User: The target is a STAS/SEC14 domain-containing protein from Sphingobium phenoxybenzoativorans: MISRDYSDEDGIILVTATGAWNEHDVDQHYEALRLEIAARRETGLPILLLSDVTQAKRQAPAVERRTMWQIEQTFAPGDRLAVLVTDADDKAHVRGLLGKADMAAFSSKIAAQMWLLYEGLEAPR

The starting nanobody is: DVQLVESGGGLVQAGGSLRVSCAASGRTSSIYFIGWFRQAPGKEREFVAAIRWSSGSTYYADSVKGRFTISRDSAKNTVYLQMNSLKPEDTAVYYCAAITDYGAMDFFDKDDYKYWGQGTQVTVSS

Predicted complex (target, then binder):
């Protein structure tokens, strides 16, 4: 189950994912997300997204690969993606998948939110 | 590479105050956060406070909020932890640490800190 909430007062898109999903679910999610992103691009501000997967199971590799492909089609330079996980093993796993300077994994929601809003403005190359 | 050196630890009576310092040197421009952690005998190293290097924003563990203040002297590359209203349960080795990896910005998590000082002992007597 993947859901989206666009009502955050700081402009953060909240994605909540629970349990398990398939590649079709990933595609449907990113199709919907891209419509919202297109509208937000009109403001000129970068996209800030928090993906809460703390209630999700680790997905099959094919689903993870499809997700990474969709991320690459969806986000632009300057956007920030924070992934919220439960424990250190999941944090390391997600960090290995993401591999990008504007995308990071956290086990603290507060740290993720602060990174999205204030701390993630300059990535080392 | 970043080097961190703590100083200012010691023995203090309950209710007293103590300030510990963390001097940073080396590639200090790579620092995103400086944090203070503490480790009591037989326990895991726990988060105490963190400061964002560029902005000066501060964050605290619930157990020290209102009693401890983290601050930075931007001219000296030095971070301070002012500890007031000290309790015997504050007795620990205090470590400063640095986040220098943009991909590891979870400042509450000790595992995101790459560089660590050697620690300074704080002992609070009853």

Where does it sit?

Advisor: Against the target's helical K91, R95, I110, A111, M114 and W115, strand residue F106, and nearby loops. Numbering is sequential along each chain, not an antibody scheme. All structures and outcomes come from computed models and their comparison, not from measurement.

User: The binder's D112, in CDR3, forms salt bridges with target K91 and R95. Would D112K hurt its grip?

Advisor: Yes, predicted binding weakens greatly, and no reliable pose emerges. Lysine probably meets repulsion from both positive partners.

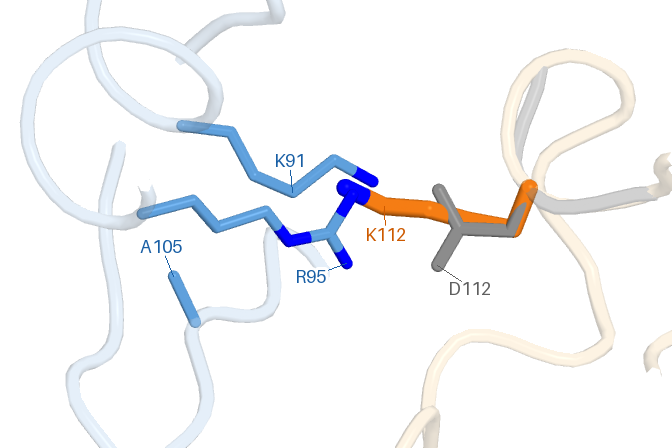
D112K overlaid on the earlier pose, with the old side chain gray, the new one orange, and target residues including K91 and R95 blue. These views use one predicted model apiece and draw its polar contacts as dashes; some don't hold up in repeat predictions, and the text doesn't count them.

User: In CDR3, D106 pairs with target K91, touches F106 and hydrogen-bonds to S107, while binder F107 rests against target A111 and M114. What's the outcome of D106W+F107Y?

Advisor: A large predicted reduction, with no dependable pose. Losing aspartate's polar network is a plausible cause, but the changes aren't separated.

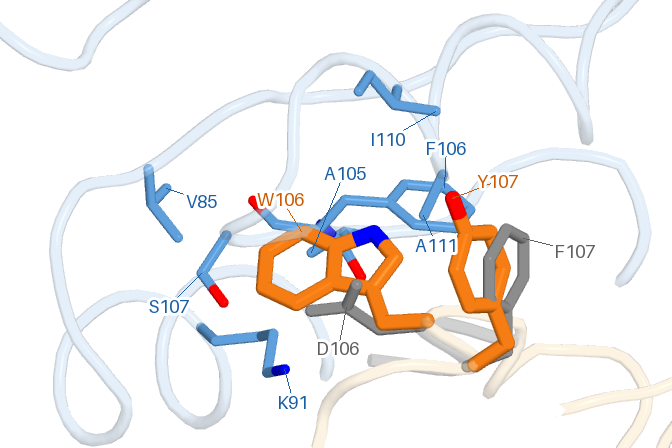
D106W+F107Y on the earlier pose, near target K91, S107 and A111.

User: CDR3's Y102 touches target A101, W115 and the tail, hydrogen-bonding to G120's backbone. Y102F+D106S would impair recognition. True?

Advisor: True, modelled recognition suffers badly, and placement is uncertain. Serine cannot keep the salt bridge to target K91, which may matter.

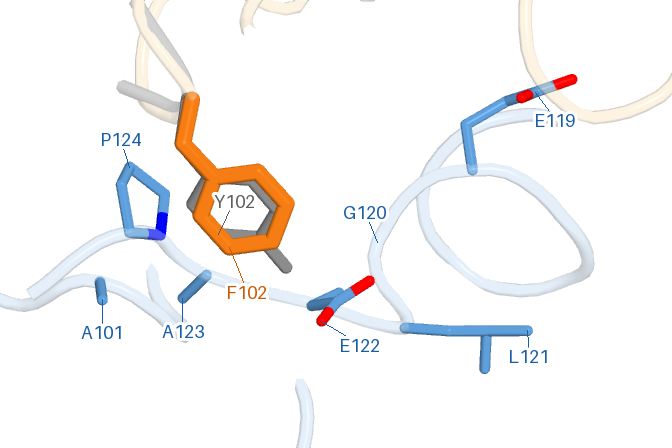
Y102F on the earlier pose, near target A101 and G120.

User: CDR2's R52 forms a salt bridge with target E119, and CDR3's F108 touches target S108 and I110. Following R52M+F108P, how does the binder compare?

Advisor: It is predicted to bind far better, and both changes carry forward. M52 lies against target M114 and Y118, while P108 retains target S108. Binder Y32 gains target L121, and D106 adds a hydrogen bond to target S108's backbone. Methionine may suit that hydrophobic patch, and proline may steady the loop.

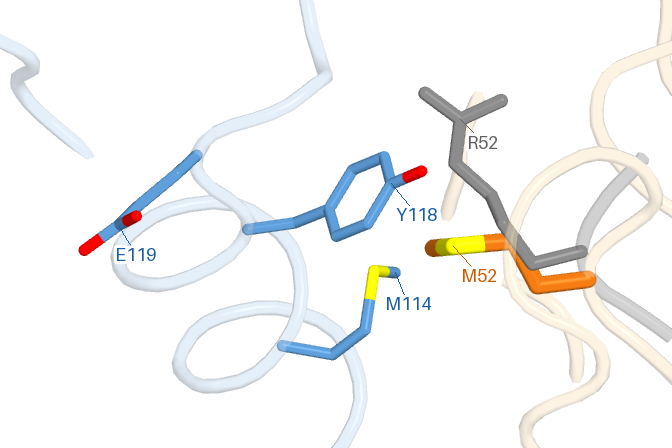
R52M beside target M114, Y118 and E119.

User: Binder Y102 now touches target L121 too, and F107 still meets target A111 and M114. After Y102F+F107E, does it attach better?

Advisor: No, predicted attachment is far poorer, without a trustworthy pose. A charge probably fits that nonpolar patch badly.

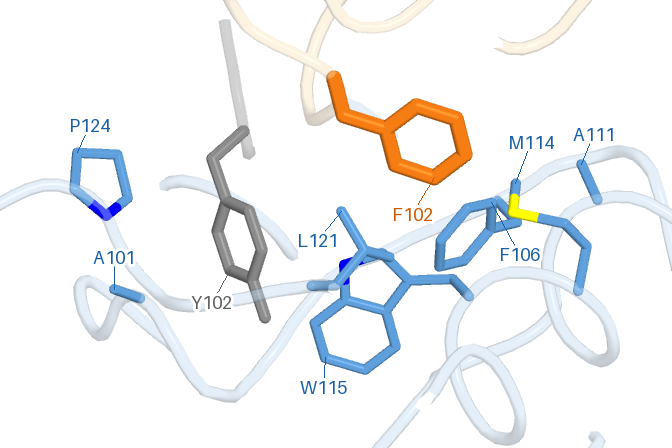
Y102F on the earlier pose, near target W115 and L121.

User: CDR1's Y32 touches target L121, and CDR2's S54 hydrogen-bonds to target Y118. Would Y32N+S54N hurt the grip?

Advisor: Yes, binding is expected to weaken. N32 makes no lasting contact and N54 only grazes target Y118, so either loss could contribute.

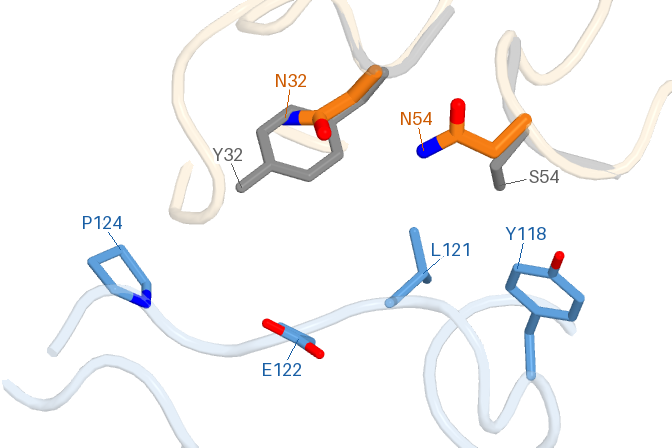
Y32N+S54N near target Y118 and L121.

User: Binder Y102 lies against target A101, W115 and L121 through P124. What's the outcome of Y102F alone?

Advisor: A predicted improvement, which is kept. F102 meets target R80, W115 and Y118, with a backbone hydrogen bond to W115. Binder Y32 shifts from target L121 to Y118, and binder M105 loses target F106 and L121. Shedding the hydroxyl may let the ring settle differently. This points to F107E as the problem in Y102F+F107E.

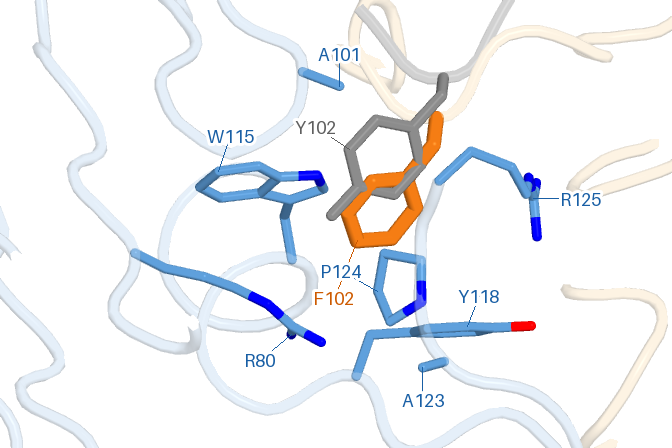
Y102F among target R80, W115 and Y118.

User: Binder F107 now touches target I110, A111 and M114, and D112 still bridges target K91 and R95. F107Y+D112N would impair recognition. True?

Advisor: True, predicted recognition falls sharply. Y107 keeps target A111 and M114, but N112 hardly reaches its partners. The lost salt bridges probably outweigh new contacts from binder Y32 and F102 to the target's tail.

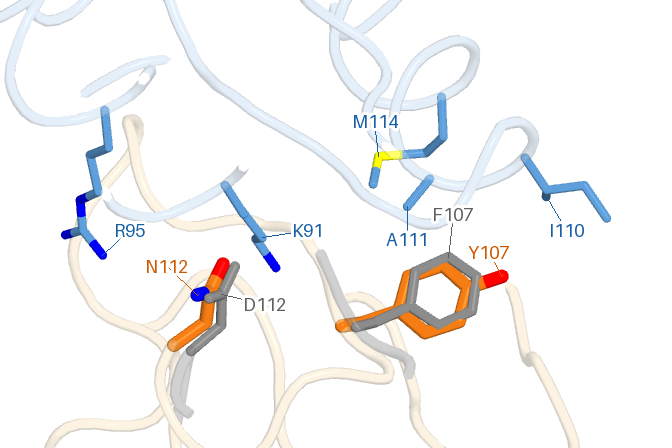
F107Y+D112N near target K91, R95, A111 and M114.

User: CDR1's F33 touches target M114, and CDR3's M105 touches target M114, W115 and Y118. How does F33E+M105F compare with the best design so far?

Advisor: It is predicted to bind far worse, with no settled pose. Added charge, a rigid ring or both may disrupt this hydrophobic cluster.

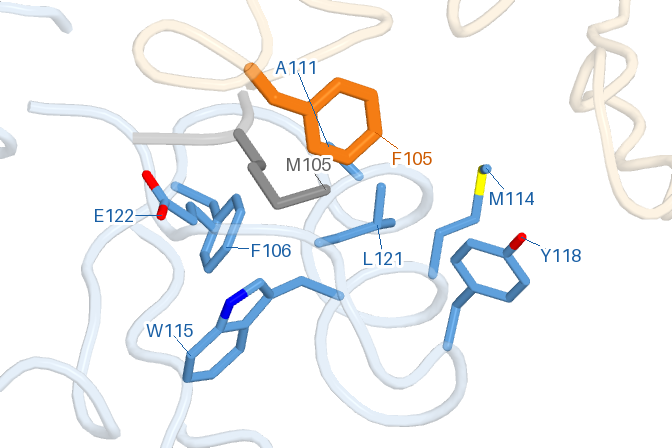
M105F near target M114, W115 and Y118.

User: CDR2's S57 has no stable contact, and CDR3's A104 just brushes target R95. After S57L+A104Y, does the binder attach better?

Advisor: Yes, predicted attachment improves, and both changes stay. L57 still makes no consistent contact, while Y104 lies against target R95. An aromatic ring against arginine is the likelier explanation, though neither change is isolated.

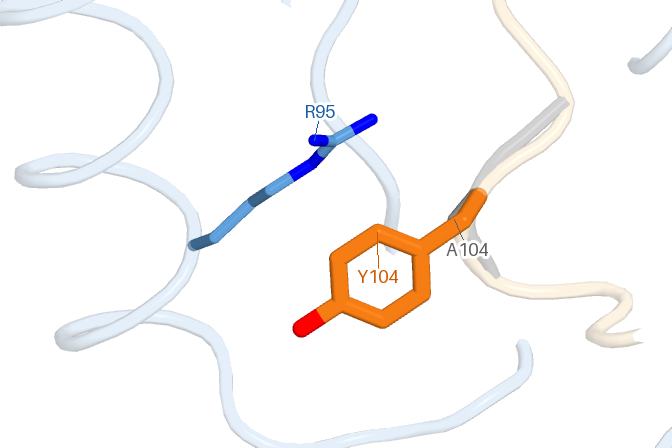
A104Y beside target R95.

User: Binder F107 contacts target A111 and M114, and P108 contacts target S108. Would F107Y+P108V hurt the grip?

Advisor: Yes, modelled binding weakens. Both keep their partners, and binder D106 adds packing against target K91, so the contacts don't explain the decline.

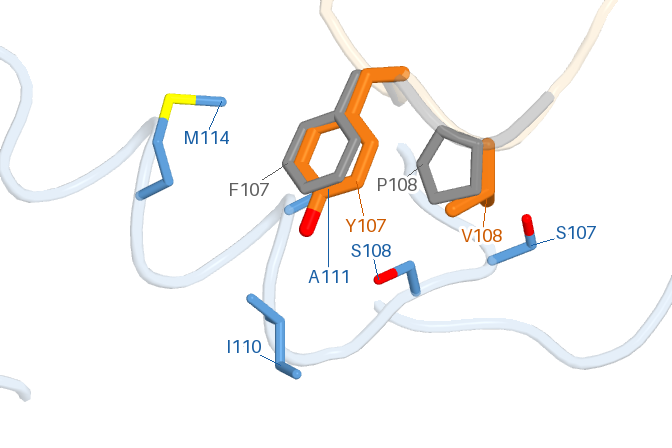
F107Y+P108V near target S108, A111 and M114.

User: Binder F33 touches target M114, while D106 engages target K91 and F106 through S108. What's the outcome of F33W+D106Y?

Advisor: A large computed reduction, with no reliable placement. The bigger rings may crowd the interface, and tyrosine lacks aspartate's charge.

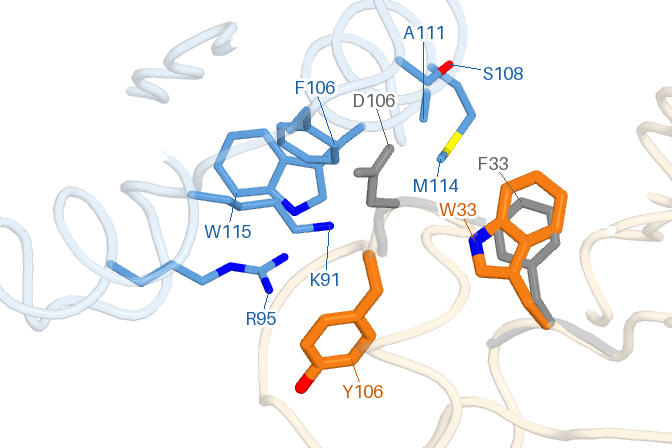
F33W+D106Y on the earlier pose, near target K91, F106 and M114.

User: Binder M105 sits against target M114, W115 and Y118, next to D106's polar network. M105V+D106L would impair recognition. True?

Advisor: True, severely so in the prediction, and the pose is unresolved. Valine may reach too little of the patch, and leucine's side chain cannot hydrogen-bond.

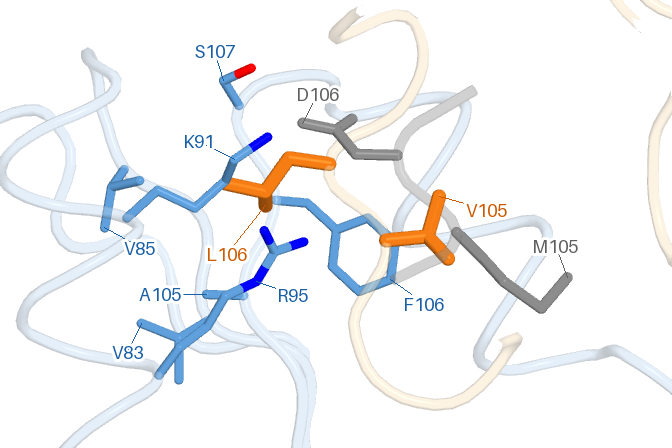
M105V+D106L on the earlier pose, near target K91, F106 and S107.

User: CDR2's Y59 touches target I110, and D106 pairs with target K91. After Y59F+D106E, does the binder attach better?

Advisor: No, it is expected to attach far less well, with no convincing pose. The charge survives, so aspartate's shorter reach may matter, although Y59F could contribute.

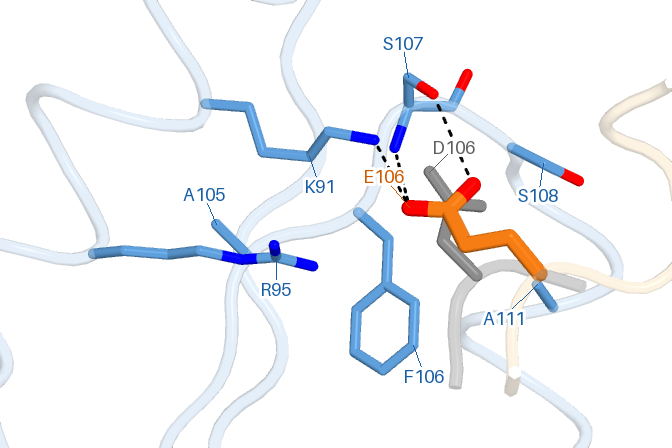
D106E near target K91, S107 and S108.

User: CDR3's G103 skims target R95 and A104, and binder Y104 leans on that arginine. Following G103Q+Y104S, how does the binder compare?

Advisor: Predicted binding is comparable, so the best design so far stands. Q103 touches target A101 and hydrogen-bonds to the backbones of target K100 and M103, while S104 scarcely meets the arginine. Gain and loss may cancel.

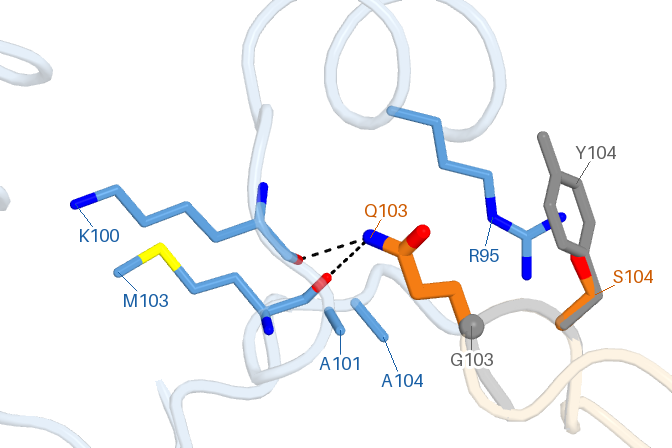
G103Q+Y104S near target R95, K100, A101 and M103.

User: Binder F102 nestles against target R80, W115 and Y118. Would F102T hurt the grip?

Advisor: Yes, predicted binding weakens. T102 keeps the backbone hydrogen bond to target W115 and touches target L121, but probably cannot replace the ring's packing.

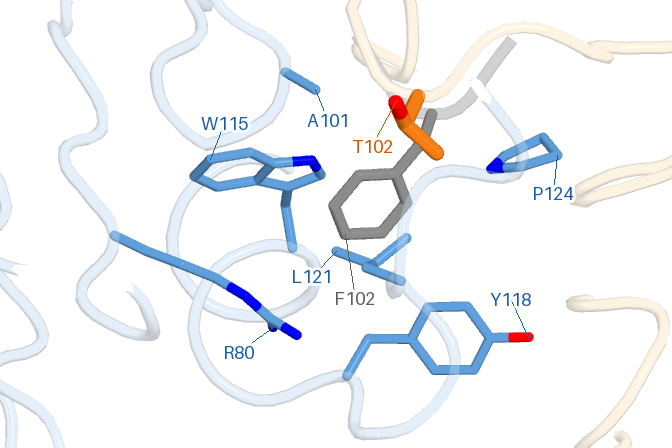
F102T near target R80, W115, Y118 and L121.

User: Which design is best overall?

Advisor: R52M+S57L+Y102F+A104Y+F108P, predicted to bind far better than the start, with a confidently modelled interface: DVQLVESGGGLVQAGGSLRVSCAASGRTSSIYFIGWFRQAPGKEREFVAAIMWSSGLTYYADSVKGRFTISRDSAKNTVYLQMNSLKPEDTAVYYCAAITDFGYMDFPDKDDYKYWGQGTQVTVSS

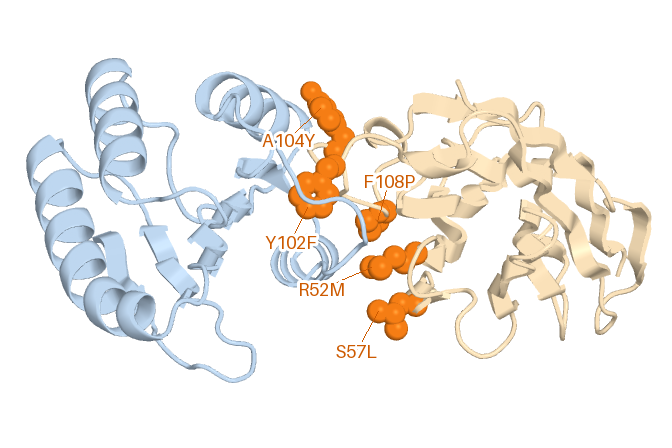
The final complex, with the target pale blue, the binder pale orange and changed side chains as orange spheres.

User: What does this target want from a binder?

Advisor: The predictions favor acidic side chains facing its positive patch: binder D106, D109 and D112 at target K91, with D112 also reaching target R95. Binder D106 additionally hydrogen-bonds to the target's S107 and S108. Every variant replacing it fares far worse, though always alongside another change.

They also favor hydrophobic packing around target A111, M114, W115 and Y118, supplied by binder phenylalanines at 33, 102 and 107 and methionines at 52 and 105. Binder P108 and Y104 each arrive in a favorable pair, though Y104 seems replaceable when Q103 adds contacts.

The models argue against removing or reversing the binder's charge at 112, resizing or neutralizing 106, putting charges into the hydrophobic patch, or losing the ring at 102. Tyrosine at 107 also appears only in poorer variants.